Engineer: An arginine projects from a helix at our site on the DUF5615 domain-containing protein, on a surface that also carries acidic and polar residues.

The target sequence is: MKLLFDENISYRVAKKLEPVTECLHVSRSGLKMPAKDAQIWNFAKKNNYIIVTFDEDFEDMSNLYGFPPKVILLRFGNSSTQELVEKLTFKLPEIKQFYDSEVYGLLEMF

The starting antibody Fv is: VH: QVQLVQSGAEVKKPGASVKVSCKASGYTSTRYEMHWVRQAPGQGLEWMGYIDPYDGSTKYNEKFKGKATMTSDTSASTAYMELSSLRSDDTAVYYCARTKRRGRRFPYWGQGTTVTVSS VL: DIVMTQSPSTLSASVGDRVTITCKASQSIKDLLAWYQQKPGKAPKLLISDGEDLESGVPSRFSGSGSGTEFTLTISSLQPDDFATYFCQQLKESPLTFGQGTKLEIK

Modelled complex:
């Protein structure tokens, strides 16, 4: 299970989560920044990442193209880096269930 | 890549209204917030509010409620801000600023629209 | 409204200097702070987000630090292109207020 954090999430979130889950921030992916949504989508698909984002454009892409890749859409509101790390760490069991699902390609987290 | 192009400078008399446009081009997603920021001559930046063009929802700084009206035309990729009942202290540069996606950062700014209110 | 207070209001410095600009919030804004550079007649340019995150294409001589109520922007070795006005902005709650600005001038 590998998480790819979109650029609207601080790279420090990915860095602080590295000890507890395999993850990468899109700025460290090798893609030319700023990356297009389609490039992020295709990168995640090819490398078996789940996209983690605040951006509802990836929800639209998930509805249009299906999965892979799977998408986690964050709806936490204005969270600090530390608050995001804590919330994501707490929800890792739910994310693991989502990863294992053969039915769902989109998870909304509140 | 993303460019925000605003309408040209305006000179108005007190009591008139003005409508400033902000057209997005380039890699424009359909899900973003368009924010408006003003800068009076020689002054700092002041956040006015935003519109979400997807559903038309708005949030205004209370200082500008009744002064500013924010609208959008998603088919034209254009946001608008109308200022009513203009006074001389409405003289400023008005910027549109956009998040890349839904978010809390303004990486994209228009060039600014100068509105001058003088009798 | 959260008041953002920048210091100093004006800073004179020479090319090669290390400079620090401070922004204080009237209440905790966690790390939800951005820094902008503005040159005369131009729109602001985003430098730093979330207190410390350097935006793509911004030179590494720029750095941000802080959390809670006190934040700093540091330029480790001033270049001629860095003479501008700098603004902080809090993004914790509406209205999304800016600091009053710090003008960085050539000595």
């Amino acid at each position: 299970m590998k998480l790819l954090f979109d650029e609207n999430i601080s790279y420090r979130v990915a860095k602080k989560l590295e000890p507890v889950t395999e993850c990468l921030h899109v700025s460290r992916s090798g893609l030319k920044m700023p990356a297009k949504d389609a490039q992020i989508w295709n990168f995640a698909k090819k490398n078996n990442y789940i996209i983690v984002t605040f951006d509802e454009d990836f929800e639209d892409m998930s509805n249009l193209y299906g999965f892979p890749p799977k998408v986690i859409l964050l709806r936490f509101g204005n969270s600090s880096t530390q608050e995001l790390v804590e919330k994501l760490t707490f929800k890792l069991p739910e994310i693991k269930q989502f990863y294992d699902s053969e039915v769902y390609g989109l998870l909304e987290m509140f | 890549q993303v460019q925000l192009v605003q309408s040209g400078a305006e000179v108005k008399k007190p009591g008139a209204s003005v409508k400033v446009s902000c057209k997005a081009s380039g890699y424009t997603s359909t899900r973003y917030e368009m924010h408006w920021v003003r800068q009076a001559p020689g002054q700092g930046l002041e956040w006015m509010g935003y519109i979400d063009p997807y559903d038309g929802s708005t949030k205004y700084n209370e200082k500008f409620k009744g002064k500013a009206t924010m609208t959008s035309d998603t088919s034209a990729s254009t946001a608008y801000m109308e200022l009513s009942s203009l006074r001389s202290d409405d003289t400023a540069v008005y910027y549109c600023a956009r998040t890349k996606r839904r978010g809390r950062r303004f990486p994209y700014w228009g060039q600014g629209t100068t509105v001058t209110v003088s009798s | 409204d959260i008041v953002m207070t920048q210091s100093p209001s004006t800073l004179s410095a020479s090319v090669g200097d290390r400079v620090t600009i401070t922004c204080k919030a009237s209440q905790s804004i966690k790390d939800l702070l951005a820094w902008y550079q503005q040159k005369p007649g131009k729109a602001p340019k985003l430098l730093i987000s979330d207190g410390e995150d350097l935006e793509s294409g911004v030179p590494s001589r720029f750095s941000g630090s802080g959390s809670g109520t006190e934040f700093t922007l540091t330029i480790s070795s001033l270049q001629p292109d860095d003479f501008a006005t700098y603004f902080c902005q809090q993004l914790k709650e509406s209205p999304l207020t800016f600091g009053q600005g710090t003008k960085l001038e050539i000595k």

H: and L: mark the binder's heavy and light chains, target residues have no prefix, and numbering is sequential along each chain. What are we judging by?

Analyst: Every structure and binding outcome here is a prediction, with no measured affinity behind it. The starting design has no reliable placement on the target. Each round makes one replacement in the running best.

Engineer: Is the H:R31Y variant, in CDR-H1, worth pursuing for binding?

Analyst: No, it is predicted to bind worse. A positive side chain gives way to an aromatic one, but neither version docks convincingly, so contacts cannot explain the drop. The starting design stays.

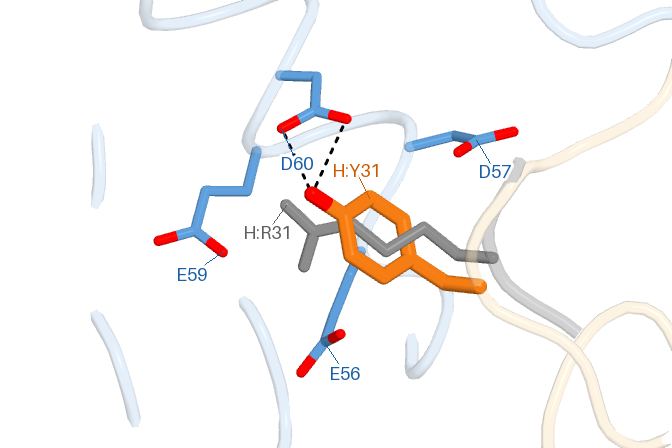
H:R31Y near target Glu56, Asp57, Glu59 and Asp60, with the old side chain gray, the new one orange and target residues blue. In every panel, a dashed line is a polar contact in that particular model; the text goes by what most predictions agree on, which may be fewer bonds.

Engineer: Would L:E52D, in CDR-L2, strengthen how the binder grips the target?

Analyst: No, it weakens the predicted grip. Aspartate keeps the charge on a side chain one carbon shorter. With the binder's placement still uncertain, I can't say whether reach is the cause. We keep L:Glu52.

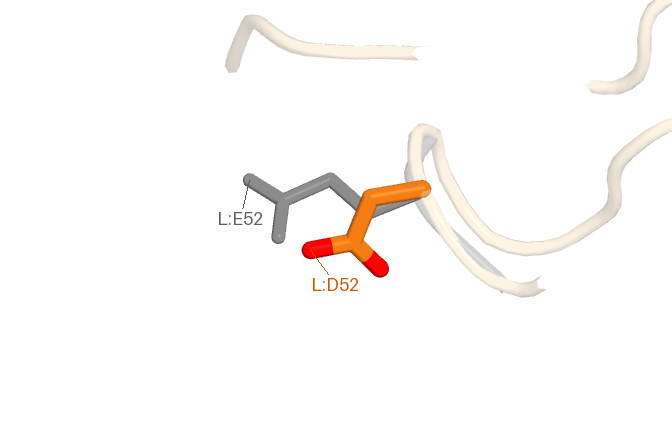
L:E52D, with the old binder laid onto the new pose and no target residue close enough to draw.

Engineer: Is H:F106R, in CDR-H3, an improvement or a regression over the running best?

Analyst: A predicted improvement, and it becomes the running best. The complex now has a credible pose, in which H:Arg106 hydrogen-bonds to Asn8 in a target loop. Phenylalanine's ring cannot donate such a bond, so arginine plausibly suits this polar spot better.

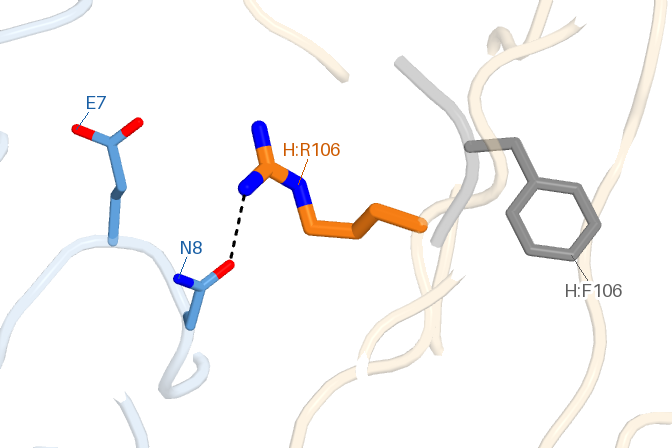
H:F106R beside target Glu7 and Asn8.

Engineer: Sort H:T30K, in CDR-H1, into one of three bins: stronger binder, weaker binder, or no change.

Analyst: Stronger binder, as modelled, so it carries forward. The threonine has no consistent contact, and the lysine only grazes Asp57. Elsewhere, H:Ser29 gains a hydrogen bond to Asp57 and H:Lys100 settles against Asn8, while H:Arg102 leaves Phe76. The benefit may come from those adjustments, or from added positive charge near an acidic patch.

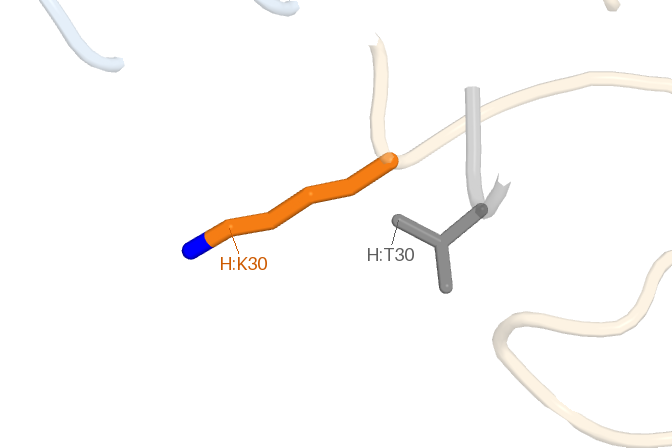
H:T30K, with the old binder superimposed on the new pose and no target residue within drawing range.

Engineer: Is its neighbour H:S29D worth pursuing?

Analyst: Not for binding; the prediction is about unchanged. Serine's hydrogen bond to Asp57 gives way to a negative charge close to Asp37, Asp55 and Asp57. That should repel, but new hydrogen bonds may compensate, from the H:Lys30 backbone to Asp57 and from H:Arg102 to the Phe76 backbone. We keep serine.

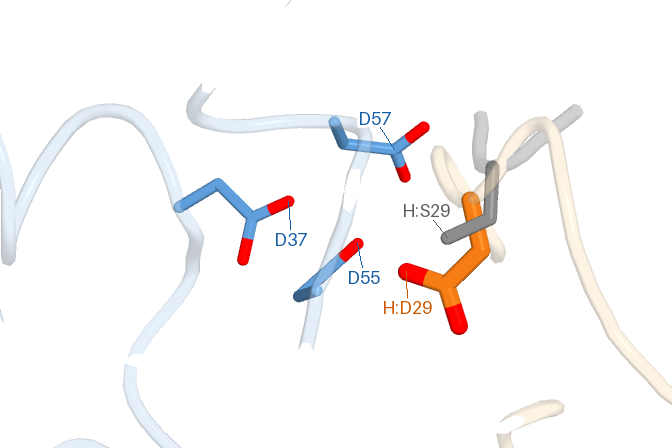
H:S29D with target Asp37, Asp55 and Asp57.

Engineer: Would H:R101H, in CDR-H3, tighten the grip?

Analyst: No, computed binding stays roughly where it is. Arginine forms a salt bridge with Glu56, whereas histidine finds no lasting partner. H:Ser29 also loses its bond to Asp57, and H:Arg31 comes off Glu56. However, H:Lys30 gains a backbone hydrogen bond to Asp57 and a salt bridge with Asp60, which may balance the losses. H:Arg101 stays.

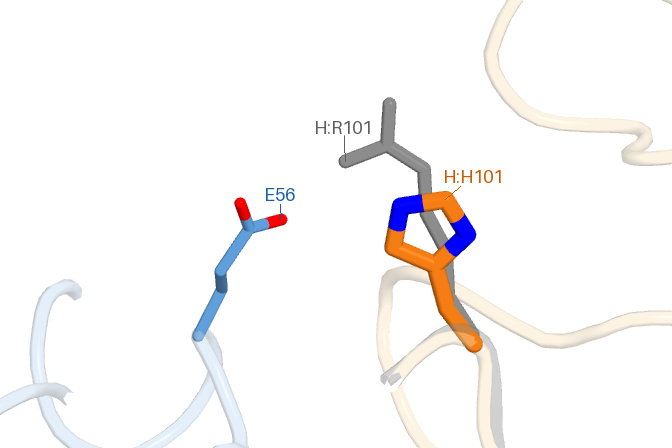
H:R101H alongside target Glu56.

Engineer: In terms of binding, is L:L91W, in CDR-L3, an improvement or a regression?

Analyst: An improvement in the prediction, and we carry it forward. Leucine and tryptophan both merely brush Asn78, so target contacts don't explain it. The larger ring might support the neighbouring binder loops, but that is conjecture.

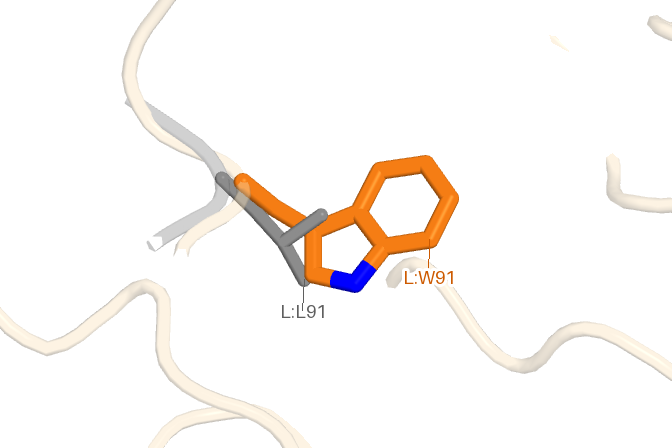
L:L91W, with no target residue near enough to show.

Engineer: Which bin takes H:R102Y, in CDR-H3: stronger, weaker, or no change?

Analyst: Weaker, by prediction. Both side chains rest against Phe54, but tyrosine lacks arginine's hydrogen bond to the Arg75 backbone. H:Lys100 also stops packing against Asp55, and H:Arg101 loses its salt bridge with Glu56. Aromatic contact alone seems insufficient to hold this loop in place, so arginine stays.

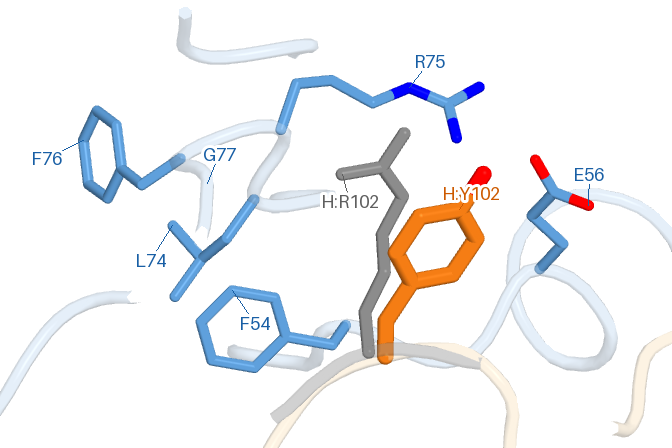
H:R102Y among target Phe54, Glu56, Leu74, Arg75 and Phe76.

Engineer: Is the L:D53R variant, in CDR-L2, worth pursuing?

Analyst: No, it is expected to bind far worse. The aspartate hydrogen-bonds to Ser10, lies against Ser10 and Tyr11, and forms a salt bridge with Arg12, the helix arginine you mentioned. With the charge reversed, the binder has no dependable placement at all. Repulsion from Arg12 is a likely cause, perhaps compounded by bulk. We keep aspartate.

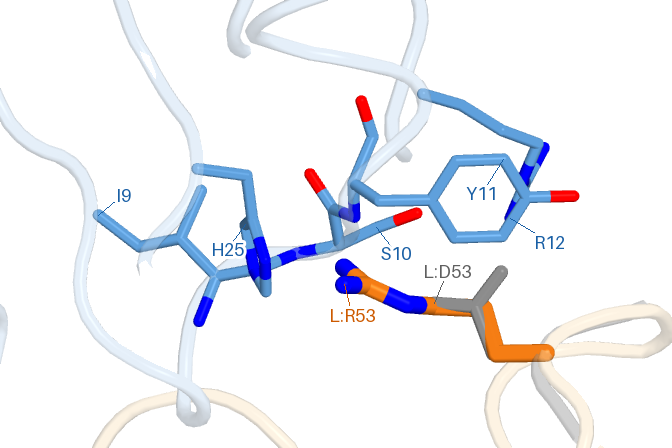
L:D53R laid onto the earlier design's pose, with target Ile9, Ser10, Tyr11, Arg12 and His25.

Engineer: Would H:G103S, in CDR-H3, strengthen the hold on the target?

Analyst: No, it weakens the modelled hold. Glycine only skims Asn8 and Phe54, while serine bonds to the Asn8 backbone and presses on Phe54. But H:Arg102 trades packing against Phe54 for Arg75, and H:Arg104 loses its hydrogen bonds to the Glu7 and Asn8 backbones. Glycine may permit a loop shape that serves its neighbours better, and it stays.

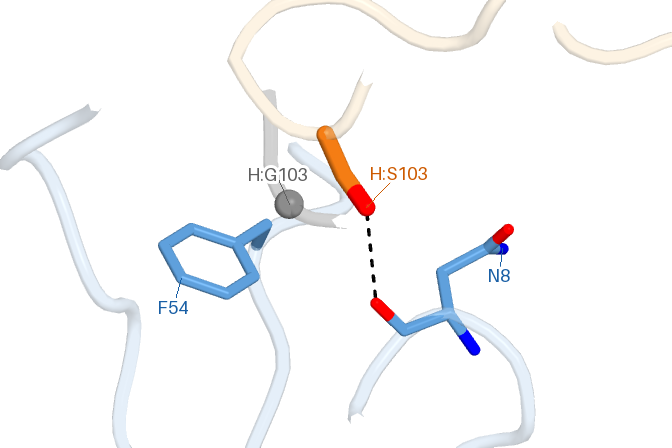
H:G103S with target Asn8 and Phe54.

Engineer: Does L:K30S, in CDR-L1, improve on the running best or regress?

Analyst: It is a predicted regression. Lysine hydrogen-bonds to the Asn78 backbone, lies along Ser80 and Glu83, and forms a salt bridge with Glu83. Serine scarcely reaches Ser80, and L:Leu32 loses its packing against Asn78. The H:Ser29 backbone gains a bond to Asp57 and H:Arg102 meets Arg75, but these apparently cannot replace lysine's reach and charge. Lysine stays.

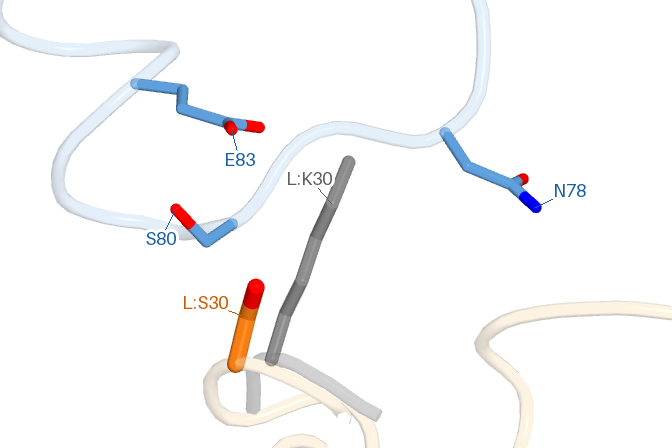
L:K30S near target Asn78, Ser80 and Glu83.

Engineer: Sort H:R106L, back in CDR-H3: stronger, weaker, or no change?

Analyst: Much weaker in the prediction, so we keep arginine. In the running best it sits against Glu7, whereas leucine makes no stable contact and the pose shifts. H:Lys100 loses its packing and salt bridge with Asp55, and H:Arg104 loses its bond to the Glu7 backbone. A new backbone hydrogen bond from L:Trp91 to Asn78 seems poor compensation.

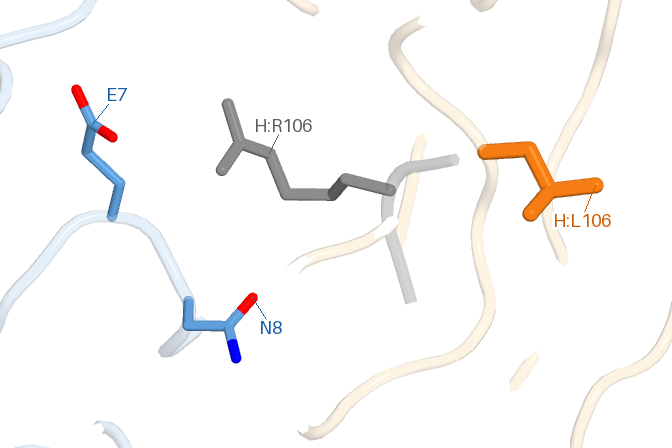
H:R106L beside target Glu7 and Asn8.

Engineer: Is H:R31Y worth pursuing on the present running best?

Analyst: Yes, here it is predicted to bind better, and it carries forward. Arginine packs only against Glu56. Tyrosine spreads across Glu56, Asp57 and Asp60 on a target helix and hydrogen-bonds to Asp60. The same replacement fares worse in the starting design, which suggests that the ring and hydroxyl help only once the binder is suitably seated.

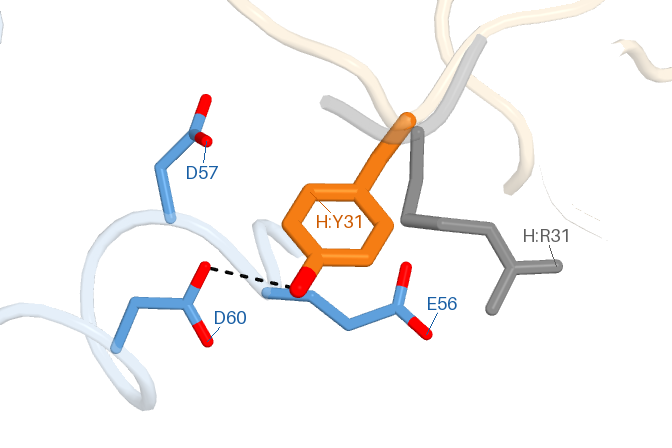
H:R31Y with target Glu56, Asp57 and Asp60.

Engineer: Would L:K30R, in CDR-L1, strengthen the grip?

Analyst: No, the computed grip weakens. Arginine retains the bond to the Asn78 backbone, the contact with Ser80 and the salt bridge with Glu83, but lacks lysine's packing against Glu83. Shape therefore seems to matter alongside charge, and we keep lysine.

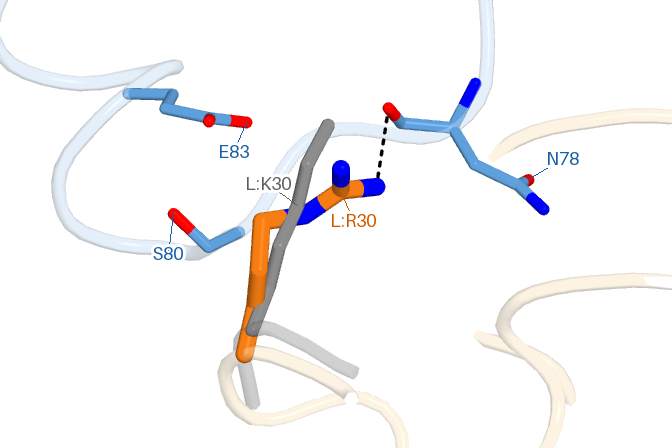
L:K30R alongside target Asn78, Ser80 and Glu83.

Engineer: With H:Tyr31 in place, is H:R106L an improvement or a regression?

Analyst: A large predicted regression again. Arginine now touches Glu7 and Asn8 only lightly, and leucine holds neither. H:Lys100 comes off Asn8, and H:Arg104 loses its bonds to the Glu7 and Asn8 backbones. New contacts don't rescue it: H:Lys100 pairs with Asp37, H:Arg102 bonds to the Phe76 backbone, and L:Trp91 rests against Asn78. Since phenylalanine and leucine both trail arginine, I infer that its charged, polar tip helps position CDR-H3. It stays.

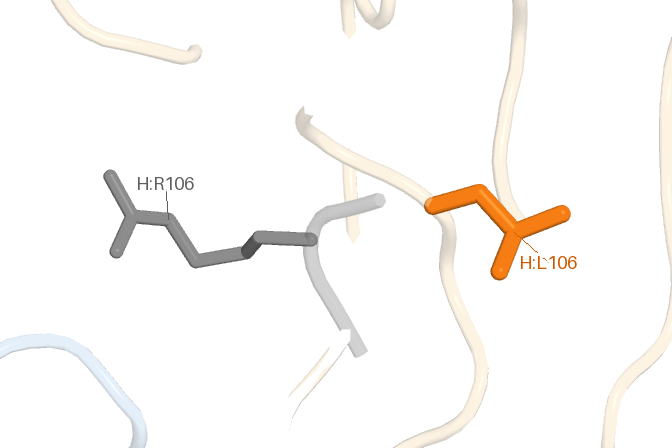
H:R106L, with the old binder overlaid on the new pose and no target residue close enough to draw.

Engineer: Where does L:D31T, in CDR-L1, fall: stronger, weaker, or no change?

Analyst: Far weaker, as modelled. Aspartate forms a salt bridge with Arg12, sits against Ser80, and hydrogen-bonds to both the backbone and side chain of Thr81. Threonine only grazes Ser80 and Thr81, although L:Asp50 picks up a bond to Thr81. The carboxylate appears to link two stretches of the target in a way a neutral hydroxyl cannot. We keep aspartate.

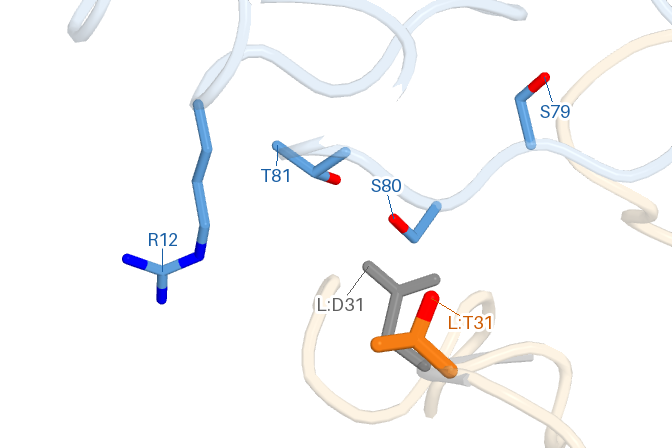
L:D31T among target Arg12, Ser79, Ser80 and Thr81.

Engineer: Is L:L32E, next along that loop, worth pursuing?

Analyst: No, its predicted binding is worse. Leucine packs against Asn78, which glutamate hardly meets. The hydrogen bonds from L:Lys30 and the L:Lys92 backbone to Asn78 also disappear, apparently outweighing any relief as H:Arg102 moves away from the like-charged Arg75. Leucine may hold Asn78 in place for those partners, and it stays.

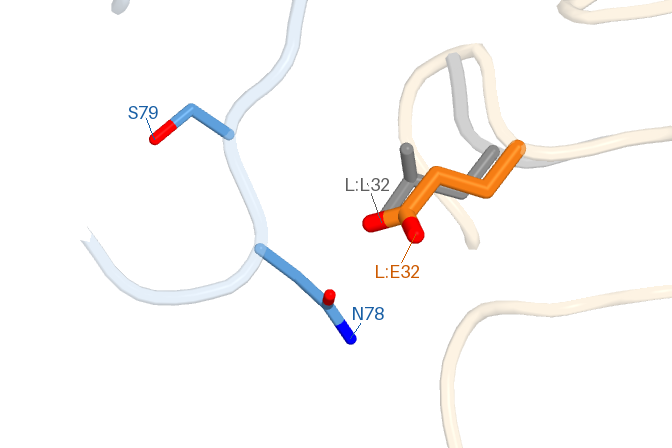
L:L32E near target Asn78 and Ser79.

Engineer: Which design comes out best overall?

Analyst: The one carrying H:T30K, H:R31Y, H:F106R and L:L91W. It is predicted to bind far better than the start, with a confidently modelled interface.

Its sequence is: VH: QVQLVQSGAEVKKPGASVKVSCKASGYTSKYYEMHWVRQAPGQGLEWMGYIDPYDGSTKYNEKFKGKATMTSDTSASTAYMELSSLRSDDTAVYYCARTKRRGRRRPYWGQGTTVTVSS VL: DIVMTQSPSTLSASVGDRVTITCKASQSIKDLLAWYQQKPGKAPKLLISDGEDLESGVPSRFSGSGSGTEFTLTISSLQPDDFATYFCQQWKESPLTFGQGTKLEIK

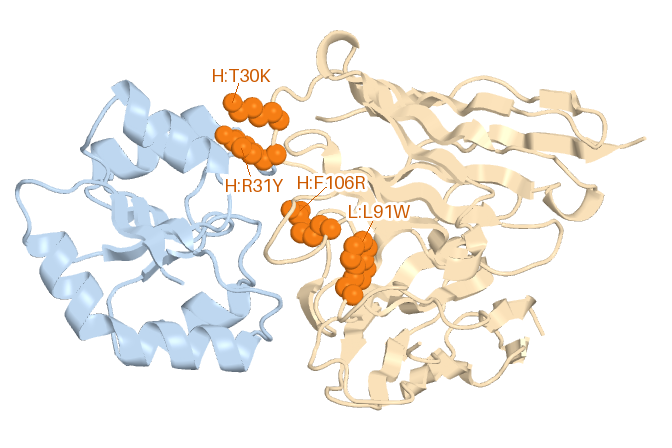
The whole final complex, with the target pale blue, the binder pale orange and side chains that differ from the start as orange spheres.

Engineer: What does this target want from a binder?

Analyst: Around Arg12, the predictions favor acidic side chains. L:Asp31, L:Glu52 and L:Asp53 all form salt bridges with it, and the aspartates also hydrogen-bond to Thr81 and Ser10, respectively. From Asn78 to Glu83, they favor the reach, charge and shape of L:Lys30 and the nonpolar packing of L:Leu32.

Across the target's acidic patch, they favor a basic CDR-H3. H:Lys100 pairs with Asp55 and Asp57, while H:Arg101 and H:Arg102 pair with Glu56. H:Gly103 and H:Arg106 appear to keep H:Arg104 against the Glu7 and Asn8 backbones. Once the binder is seated, H:Tyr31 adds a ring along the helix and a hydrogen bond to Asp60. H:Lys30 and L:Trp91 are favored despite little direct contact, and H:Ser29 and H:Arg101 each tolerate the one replacement tried.

The predictions argue most strongly against reversing the charge of L:Asp53, removing that of L:Asp31, or putting a hydrophobic side chain in place of H:Arg106. They also disfavor enlarging H:Gly103, making H:Arg102 aromatic, making L:Leu32 acidic, and treating arginine as interchangeable with L:Lys30.